# Mutating an antibody Fv against the toxin RelE

The target is the addiction module toxin RelE from the Bacteroidota/Chlorobiota group.

Target sequence: MKVHLIRKETIQAYTLKNARSKSSFRLWLTAIRFADWQAPEDIQDTFGAADLLGNGSNRVVFDIGGNNYRMICKYAFGEKQVHLFVCWIGTHAAYDKLCKHNEQYTVNLY

Starting Fv, with each chain numbered sequentially: VH: EVQLVQSGGGLVKPGGSLRLSCAASGITFSDSWMSWVRQAPGKGLEWVSVIDSGGDTAYADSVKGRFTISRDNSKNTLYLQMNSLRAEDTAVYYCARENNDDDDDDAFDYWGQGTLVTVSS VL: DIQMTQSPSSLSASVGDRVTITCRASQSISNYLNWYQQKPGKAPKLLIYAANKLQSGVPSRFSGSGSETEFTLTISSLHPDDFATYYCQQTSLYSPITFGQGTKVEIK

Backbone model:
Amino acid sequence: MKVHLIRKETIQAYTLKNARSKSSFRLWLTAIRFADWQAPEDIQDTFGAADLLGNGSNRVVFDIGGNNYRMICKYAFGEKQVHLFVCWIGTHAAYDKLCKHNEQYTVNLY
Amino acid sequence: EVQLVQSGGGLVKPGGSLRLSCAASGITFSDSWMSWVRQAPGKGLEWVSVIDSGGDTAYADSVKGRFTISRDNSKNTLYLQMNSLRAEDTAVYYCARENNDDDDDDAFDYWGQGTLVTVSS
Amino acid sequence: DIQMTQSPSSLSASVGDRVTITCRASQSISNYLNWYQQKPGKAPKLLIYAANKLQSGVPSRFSGSGSETEFTLTISSLHPDDFATYYCQQTSLYSPITFGQGTKVEIK
């Protein structure tokens, strides 16, 4: 199924404030164009380092720029397309702080 | 001095395969983002593929599923494996380094000399 | 994908002339635009990045301006070494990298 990202503008706003992230997100956005996912585990076929969070959260964490950034998305598998919602973007260090408080399952900045 | 030295081009029939190489010196190759850019005879520039320092890749729509970009950091060498070649793949292929050291720079600051690939019956 | 349209496609000019080349994006690309020079049989050479920043080693007669959808490369006083084809390139998040079709600058 084709992936529908909600929203590219959220990523753009982050890169305008964090200019060093731009190239890494451009690569990620280019790769997502060819994603064809039928189930959550297929996300890892496109993004091998992606972390499916579990706990019924329907969330995945993408590594952006290796160890530099993390992006938390929520997914919904429909009949014709996958909806992918951007929940949070931050540095790896900020993501580690979220995890210390188990906030990665619930955070929603956007 | 930065140098990107290319090899591996030539003449191939439609449906054939070629592997291009780009050997780098004068840069920290393992930290560099590398791209392939092609130029059909008498035409403009077309981005083909990128590989980042961590090995993540992306491709232009026109080559996805047929071309594979890869790198060998121990040899400071970038590769492009081209399969299922078509006449429209005929071009000079350049390797290029993307400068992403600055906050607002995604430009190709170093280029190889170019390698001609001709796909003809 | 974002289409980059250059104008003119070619021009003839004399040494010492002021030359202006325009690049138009099909949608806003902020300042994510680069300019390259390419001579026959040679690889492209980066001139301008981030719309208006001069690459190291490029003569100061080259300058860039513009933002959003309309960008200009200017050569304030054309030199014999400046006869080449010029390309703009966008690196925005909304599209894979795309180039303009090129502008050929010839000596009159």
């Amino acid at each position: 199924m084709k992936v529908h990202l909600i929203r590219k503008e959220t990523i753009q706003a982050y890169t305008l404030k964090n200019a060093r992230s731009k190239s890494s997100f451009r690569l990620w956005l280019t790769a997502i164009r060819f994603a064809d996912w039928q189930a959550p585990e297929d996300i890892q076929d496109t993004f091998g380092a992606a972390d499916l969070l579990g706990n019924g959260s329907n969330r995945v964490v993408f590594d952006i720029g290796g160890n530099n950034y993390r992006m938390i998305c929520k997914y919904a598998f429909g009949e014709k397309q996958v909806h992918l919602f951007v929940c949070w973007i931050g540095t790896h260090a900020a993501y580690d702080k979220l995890c210390k408080h188990n906030e990665q399952y619930t955070v929603n900045l956007y | 001095e930065v140098q990107l030295v290319q090899s591996g081009g030539g003449l191939v029939k439609p449906g054939g395969s070629l592997r291009l190489s780009c050997a780098a010196s004068g840069i920290t190759f393992s930290d560099s983002w590398m791209s392939w850019v092609r130029q059909a005879p008498g035409k403009g520039l077309e981005w083909v593929s990128v590989i980042d320092s961590g090995g993540d890749t992306a491709y232009a729509d026109s080559v996805k599923g047929r071309f594979t970009i890869s790198r060998d950091n121990s040899k400071n060498t970038l590769y492009l494996q081209m399969n299922s070649l078509r006449a429209e793949d005929t071009a000079v292929y350049y390797c290029a380094r993307e400068n992403n050291d600055d906050d607002d720079d995604d430009a190709f600051d170093y280029w190889g000399q170019g390698t001609l690939v001709t796909v003809s019956s | 994908d974002i289409q980059m349209t250059q104008s003119p496609s070619s021009l003839s000019a004399s040494v010492g002339d002021r030359v202006t080349i325009t690049c138009r994006a099909s949608q806003s690309i902020s300042n994510y635009l680069n300019w390259y020079q390419q001579k026959p049989g040679k690889a492209p050479k980066l001139l301008i990045y981030a719309a208006n920043k001069l690459q190291s080693g490029v003569p100061s007669r080259f300058s860039g301006s513009g933002s959003e959808t309309e960008f200009t490369l200017t050569i304030s006083s054309l030199h014999p070494d400046d006869f080449a084809t010029y390309y703009c390139q966008q690196t925005s998040l909304y599209s894979p990298i795309t180039f303009g079709q090129g502008t050929k600058v010839e000596i009159k």

All structures and binding outcomes here are computed predictions, not measurements.

## Candidate 1: VL L93E

VL L93E is predicted to weaken binding sharply. In the parent, which is the starting Fv, Leu93 of CDR-L3 nestles among the target's Gln12, Thr15, Lys22, Phe25, Arg26 and Leu29. With glutamate, the complex cannot be modelled reliably. Despite the basic residues nearby, this site probably needs a nonpolar side chain, since burying a carboxylate means stripping away its water.

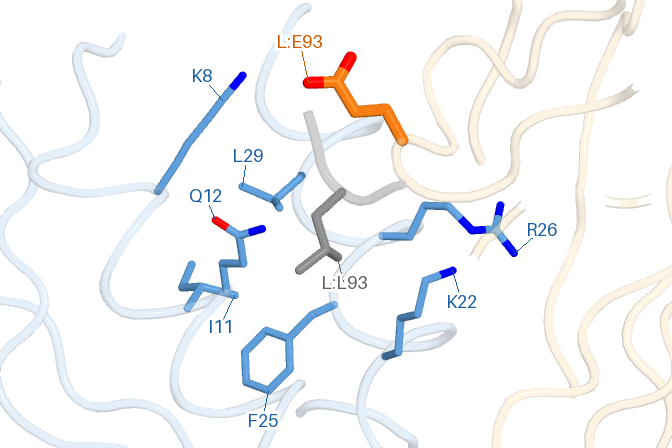
VL L93E overlaid on the parent's pose near target Phe25, Arg26 and Leu29, with the old side chain gray, the new one orange and target residues blue. Throughout, dashed lines are the polar contacts of just the one model drawn; only those that persist from model to model count as bonds in the text.

## Candidate 2: VH E98R + VL Y94G

With VH E98R + VL Y94G, predicted affinity decreases. VH Glu98 in CDR-H3 forms a salt bridge with target Arg26 and a hydrogen bond to Ser23. VL Tyr94 in CDR-L3 rests against target Lys8 and Gln12, hydrogen-bonding to the latter. The mutant's placement is uncertain. Arginine could repel Arg26 and glycine removes a contact surface, so either may be responsible.

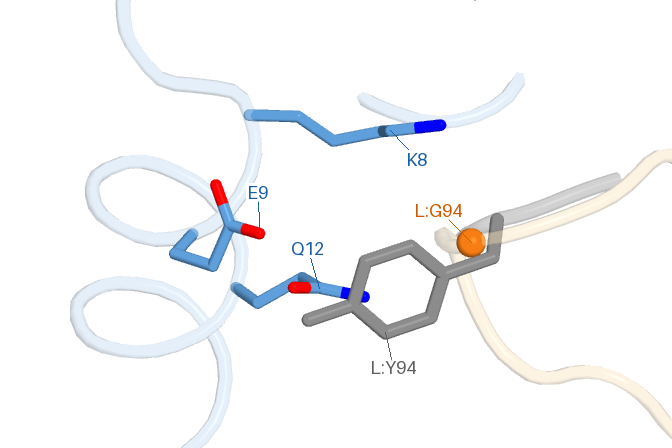
VL Y94G beside target Lys8, Glu9 and Gln12.

## Candidate 3: VL Y32F + VL S92R

Predicted binding is much weaker with VL Y32F + VL S92R. Tyr32 of CDR-L1 lies against target Lys22, while Ser92 of CDR-L3 only grazes target Arg26. No dependable pose emerges. Phenylalanine gives up just a hydroxyl, whereas arginine brings bulk and positive charge to a basic surface. That makes S92R the likelier cause, though the pair cannot establish it.

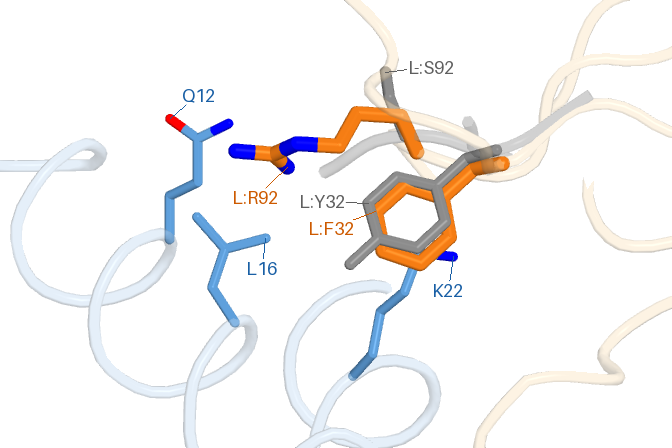
VL Y32F + VL S92R overlaid on the parent's pose near target Gln12, Leu16 and Lys22.

## Candidate 4: VL P96Q

VL P96Q is predicted to diminish binding greatly. Pro96 in CDR-L3 sits against target Arg33, and the glutamine mutant finds no convincing orientation on the target. Proline's ring restricts the backbone as well as making contact, so it may hold this loop in a shape that fits.

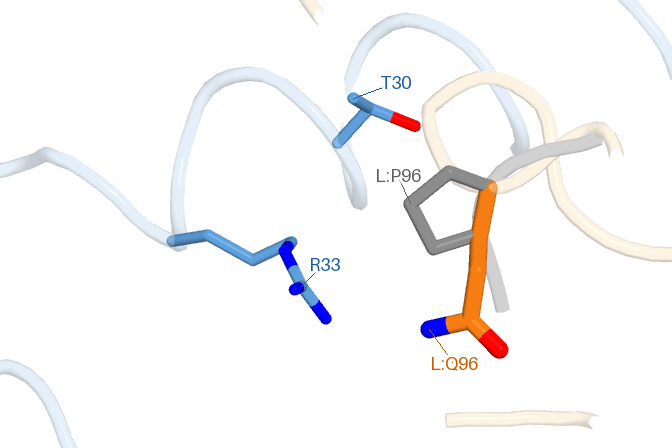
VL P96Q overlaid on the parent's pose near target Thr30 and Arg33.

## Candidate 5: VH Y59F + VL P96I

Predicted affinity decreases steeply with VH Y59F + VL P96I. VH Tyr59 in CDR-H2 only brushes target Thr30 and Phe34, while VL Pro96 meets Arg33. The resulting pose is unreliable. Isoleucine is nonpolar but lacks proline's ring, which fits a need for loop rigidity, although the lost tyrosine hydroxyl could contribute.

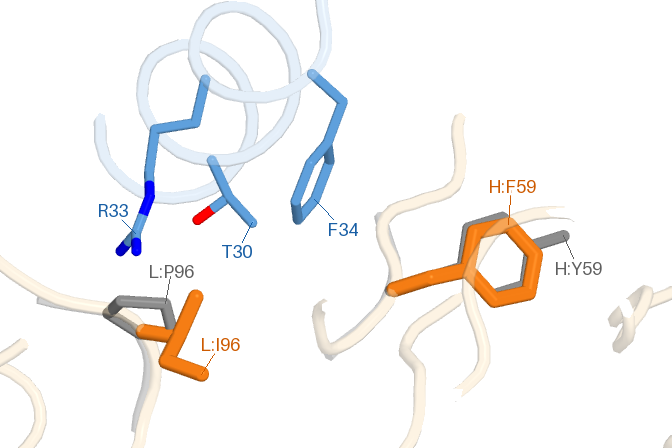
VL P96I + VH Y59F with target Thr30, Arg33 and Phe34.

## Candidate 6: VH D103R + VL Y94L

VH D103R + VL Y94L is predicted to boost binding substantially, and this candidate becomes the parent. VL Leu94 keeps the tyrosine's contacts with target Lys8 and Gln12, trading the hydrogen bond to Gln12 for a backbone one to Lys8. In CDR-H3, VH Asp103 had touched target Ala19 and paired with Arg20, but Arg103 makes no lasting contact.

Its neighbours take over: VH Asp102 pairs with Arg20 and Asp104 meets Ala19. VH Ala58 also reaches target Leu27, while VL Leu93 loses Phe25. Leucine may fit the target's helix better, or the very acidic CDR-H3 may benefit from less internal repulsion. The two effects cannot be separated.

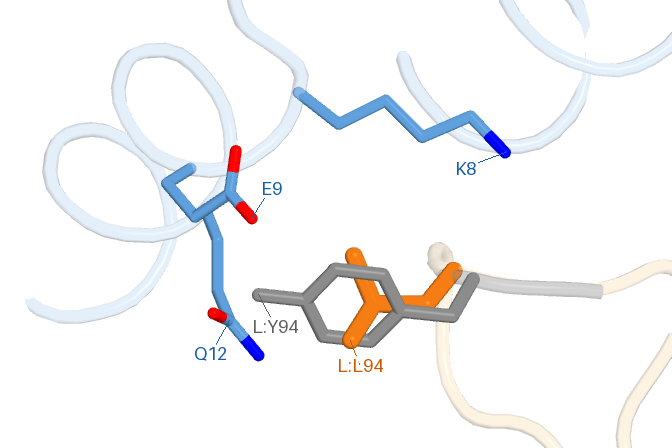
VL Y94L beside target Lys8, Glu9 and Gln12.

## Candidate 7: VL Y32S

For VL Y32S, predicted binding is weaker. Serine hydrogen-bonds to target Lys22, where the tyrosine had lain against it. VH Glu98 gains a hydrogen bond to target Ser23, but VH Val50 loses Leu27, and VH Asp104 no longer rests on Ala19 or Lys22. The broad ring seems to support the lysine better than a small polar group does.

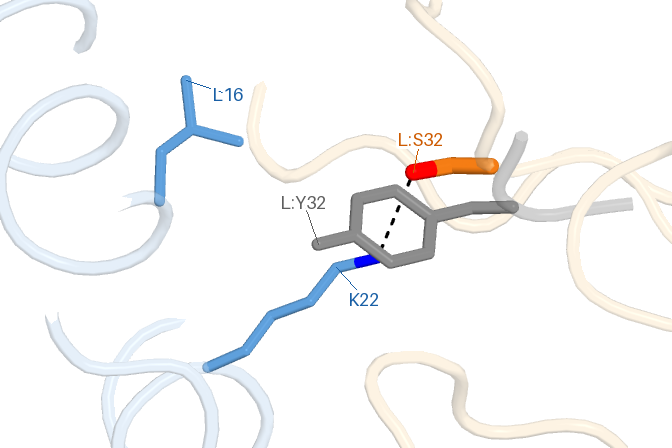
VL Y32S beside target Leu16 and Lys22.

## Candidate 8: VH Y59N + VL I97V

VH Y59N + VL I97V is predicted to weaken binding severely. VH Asn59 stays as peripheral as the tyrosine, while valine at VL 97 in CDR-L3 keeps only a trace of isoleucine's contact with target Arg26. VH Ala58 shifts from target Leu27 to Ala31, and VL Leu93 exchanges Lys22 for Ile11 and Phe25. These modest changes do not explain so large a loss.

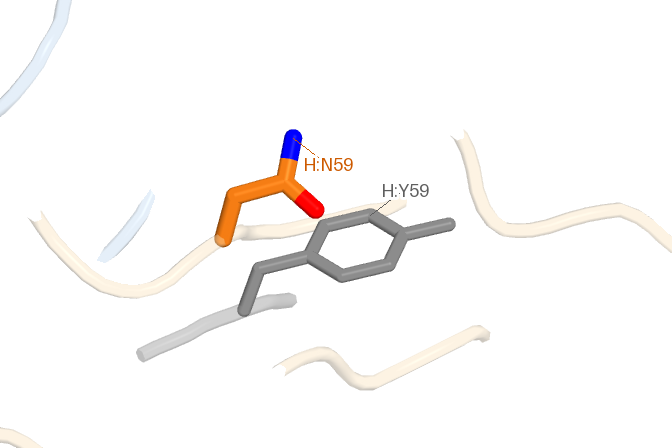
VH Y59N, with no target residue close enough to be drawn.

## Candidate 9: VH D106Y + VL L93V

Predicted binding is far weaker with VH D106Y + VL L93V, and the docking becomes uncertain. VH Asp106 in CDR-H3 forms salt bridges to target Lys22 and Arg26 and a hydrogen bond to Ser23. Tyrosine cannot supply that charge. At VL 93, the shorter valine may not span the site between target Gln12 and Leu29. Either loss could be costly.

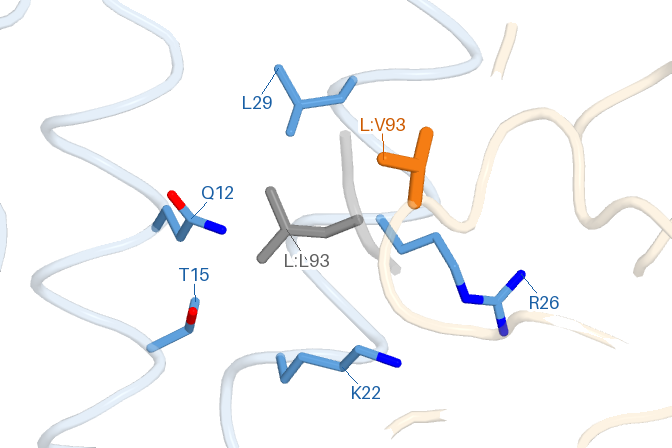
VL L93V overlaid on the parent's pose near target Gln12, Thr15, Lys22, Arg26 and Leu29.

## Candidate 10: VL I97T

VL I97T leaves predicted affinity essentially unchanged, and the parent keeps Ile97. Threonine makes only glancing contact with target Arg26, and VL Leu93 again exchanges Lys22 for Ile11 and Phe25. Similar changes are thus harmless here, which points toward VH Y59N as the problem in candidate 8, perhaps through lost support within the antibody.

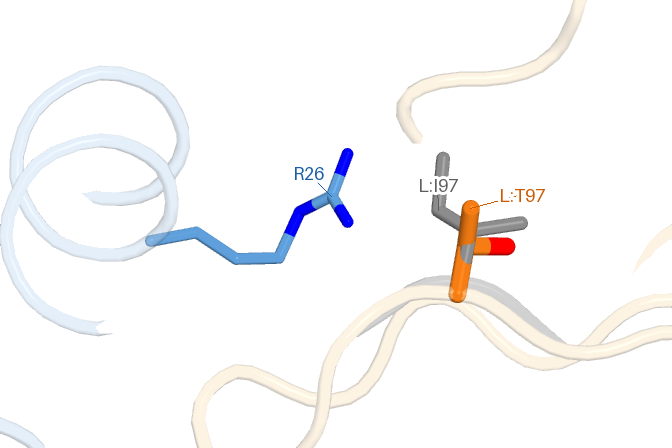
VL I97T beside target Arg26.

## Candidate 11: VH N100S + VL L94K

With VH N100S + VL L94K, predicted affinity decreases markedly. VH Asn100 in CDR-H3 only skims target Ser23, whereas VL Leu94 lies against Lys8 and Gln12. The mutant has no trustworthy pose. Repulsion between the new lysine and target Lys8 is plausible, but an effect of serine on CDR-H3 cannot be excluded.

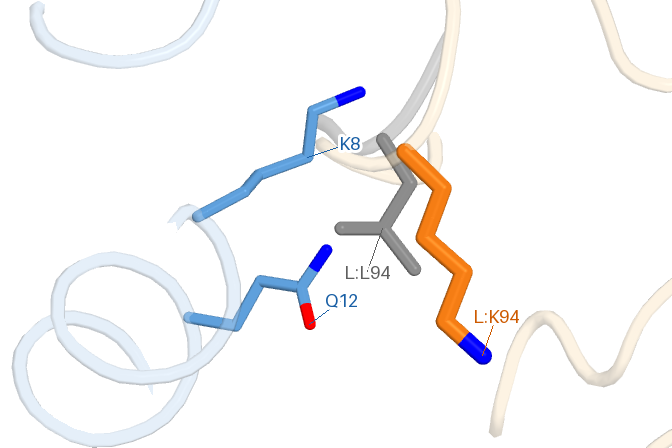
VL L94K beside target Lys8 and Gln12.

## Candidate 12: VH S32P + VL P96R

VH S32P + VL P96R is predicted to diminish binding drastically, leaving the complex poorly defined. VH Ser32 has no persistent target contact, though proline could distort CDR-H1. At VL 96, arginine removes the ring once more and puts a positive charge by target Arg33. Either mutation could matter, but the result matches the earlier replacements of Pro96.

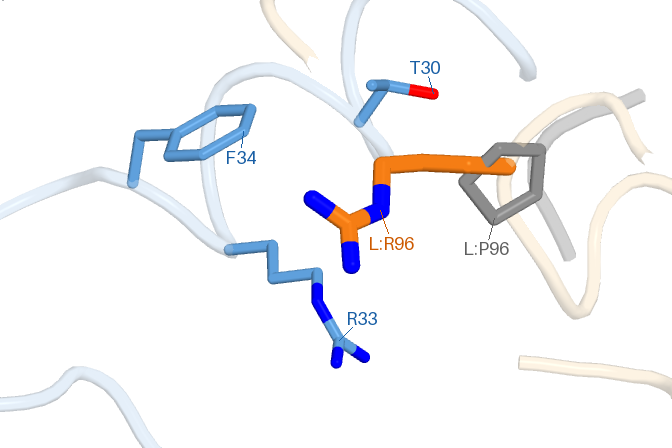
VL P96R with target Thr30, Arg33 and Phe34.

## Candidate 13: VL S92K

Predicted binding is much weaker for VL S92K. Ser92 lies at the edge of target Lys22 and Arg26, and lysine there is enough to prevent a reliable pose. Crowding, charge repulsion or both may be at work, as with arginine earlier. A residue with little target contact can still be hard to replace.

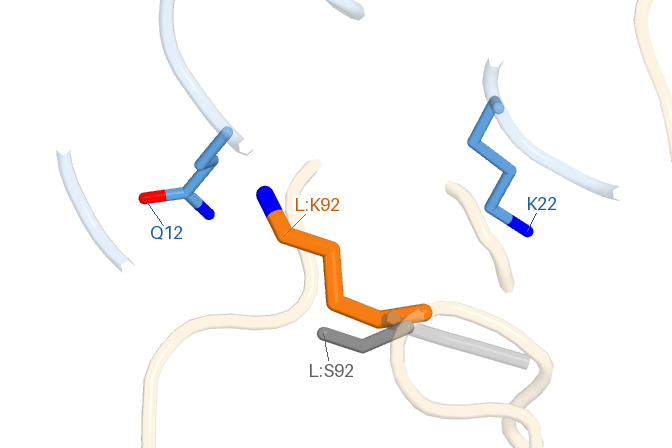
VL S92K overlaid on the parent's pose near target Gln12 and Lys22.

## Candidate 14: VH W33M + VH D101S

With VH W33M + VH D101S, predicted binding is stronger, and both mutations pass into the parent. In CDR-H1, Met33 retains tryptophan's contacts with target Ser23 and Leu27 but not Ser24. In CDR-H3, Ser101 lightly touches target Arg20, where aspartate had no stable partner.

VH Ala58 gains contact with target Ala31, VH Asp106 with Ser23, and VL Leu93 with Ile11. Meanwhile VH Asp102 loses its salt bridge to Arg20, and Asp104 lets go of Lys22. Flexible methionine may let the helix settle closer, or shedding an unpaired charge may help CDR-H3. Neither mutation can be credited alone.

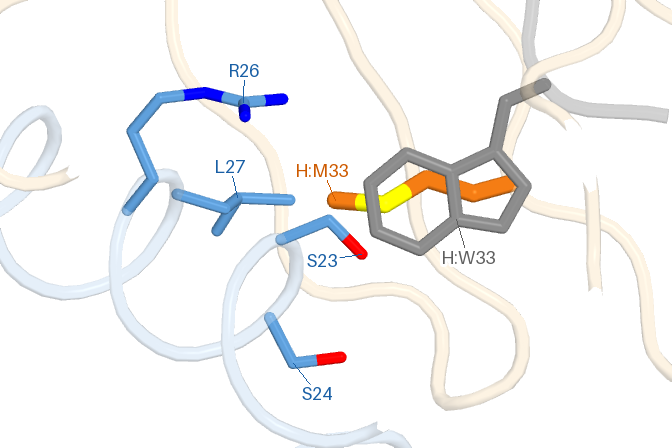
VH W33M with target Ser23, Ser24, Arg26 and Leu27.

## Candidate 15: VL S95A

VL S95A is predicted to weaken binding. Ser95 in CDR-L3 has a faint contact with target Arg26, which alanine lacks. Nearby, VL Leu93 swaps target Ile11 for Lys22, and VL Leu94 no longer rests against Lys8. The serine hydroxyl may help position these leucines.

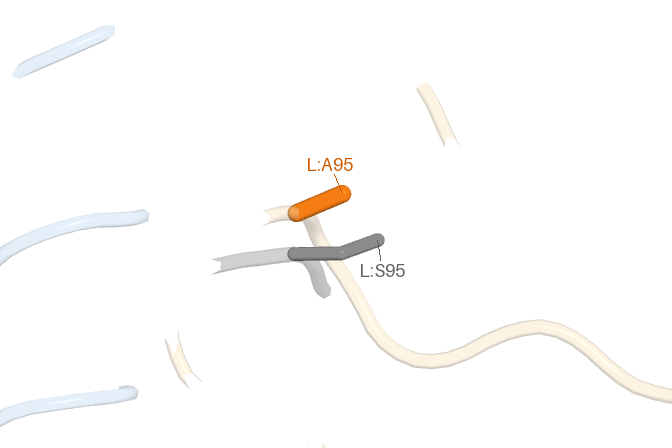
VL S95A, with no target residue close enough to be drawn.

## Candidate 16: VH D52E + VH R103D

Predicted affinity decreases sharply with VH D52E + VH R103D. Glu52 in CDR-H2 touches target Leu27, as aspartate did. Arg103 had no regular partner, and the restored Asp103 only grazes target Ala19, without its original salt bridge to Arg20. VH Asp106 loses close contact with Ser23, and VL Leu93 with Ile11. The result fits a benefit from Arg103, but the longer Glu52 could equally be responsible.

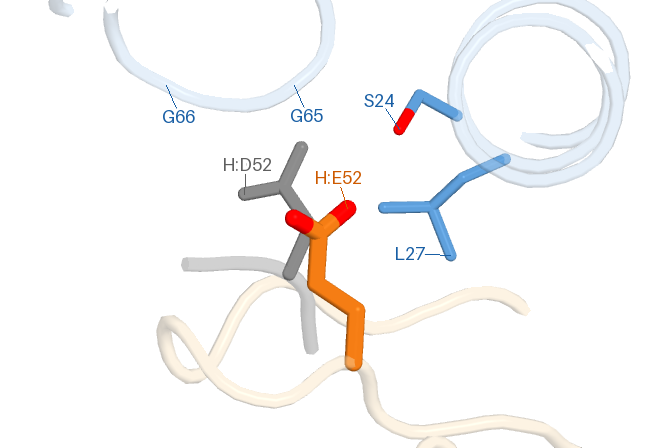
VH D52E with target Ser24, Leu27, Gly65 and Gly66.

## Candidate 17: VH S53Q

VH S53Q is predicted to strengthen binding, and the candidate becomes the parent. Ser53 in CDR-H2 brushes the target loop at Gly65 and Gly66, while glutamine brushes only Gly65. VL Leu93 picks up target Lys22, but VH Asp106 loses its packing against Arg26, as does VL Pro96 against Thr30. The contacts offer no clear reason for the gain.

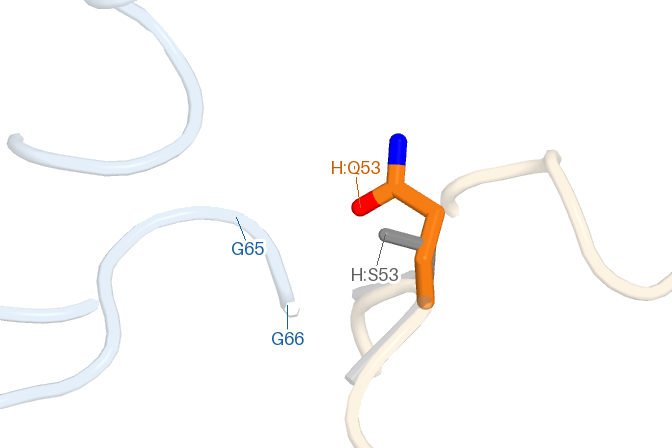
VH S53Q beside target Gly65 and Gly66.

## Candidate 18: VL S92I + VL L93M

VL S92I + VL L93M is predicted to diminish binding heavily, and no credible pose remains. Ser92 just reaches target Arg26, while Leu93 is enclosed by target Ile11, Gln12, Thr15, Lys22, Phe25, Arg26 and Leu29. Neither replacement is charged, so shape is the likely issue: isoleucine may crowd the loop, or methionine may fit less snugly than leucine.

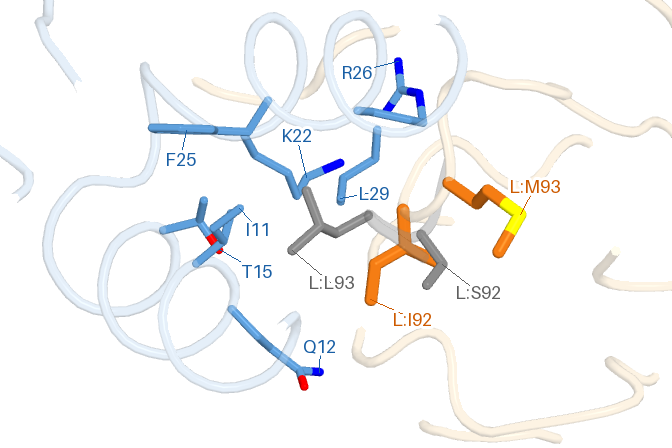
VL L93M + VL S92I overlaid on the parent's pose near target Ile11, Phe25, Arg26 and Leu29.

## The final design

Candidate 17 is the best overall, carrying VH W33M + VH S53Q + VH D101S + VH D103R + VL Y94L. Its interface is modelled with confidence, and predicted binding is much stronger than at the start.

Final Fv: VH: EVQLVQSGGGLVKPGGSLRLSCAASGITFSDSMMSWVRQAPGKGLEWVSVIDQGGDTAYADSVKGRFTISRDNSKNTLYLQMNSLRAEDTAVYYCARENNSDRDDDAFDYWGQGTLVTVSS VL: DIQMTQSPSSLSASVGDRVTITCRASQSISNYLNWYQQKPGKAPKLLIYAANKLQSGVPSRFSGSGSETEFTLTISSLHPDDFATYYCQQTSLLSPITFGQGTKVEIK

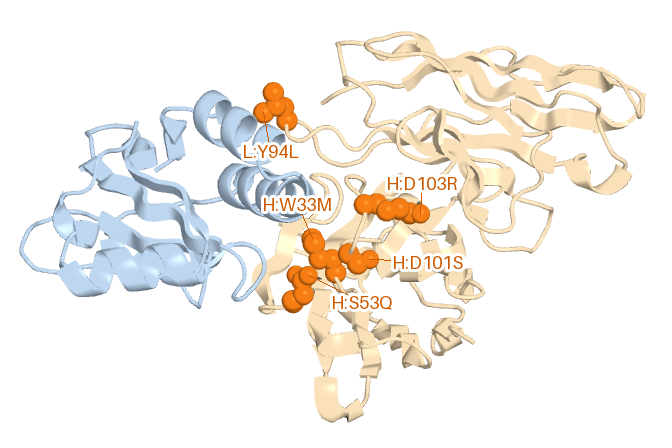
The final complex, with the target pale blue, the Fv pale orange and side chains that differ from the start as orange spheres.

## What RelE wants from a binder

The predictions favor a binder that combines nonpolar packing with well-placed acids on the target's helical surface from Lys8 to Phe34. CDR-L3 is central, with VL Leu93 among target Ile11, Phe25 and Leu29, Leu94 against Lys8, and Pro96 against Arg33. The VL Tyr32 ring supports target Lys22, while VH Met33, Val50 and Ala58 surround target Leu27.

Acids are retained where they have partners: VH Glu98 with target Arg26, VH Asp106 with Lys22 and Arg26, and VH Asp61 and VL Asp1 with Arg33. Extra acidity is not necessarily useful, since the favored design drops the aspartates at VH 101 and 103, each alongside another mutation. Glutamine is preferred over serine at VH 53, and VL 97 tolerates threonine.

The predictions argue against replacing VL Leu93 or Pro96, enlarging VL Ser92, removing the VL Ser95 hydroxyl or shrinking VL Tyr32. Less certainly, they favor keeping VH Tyr59 and avoiding new positive charges directly opposite the target's lysines and arginines.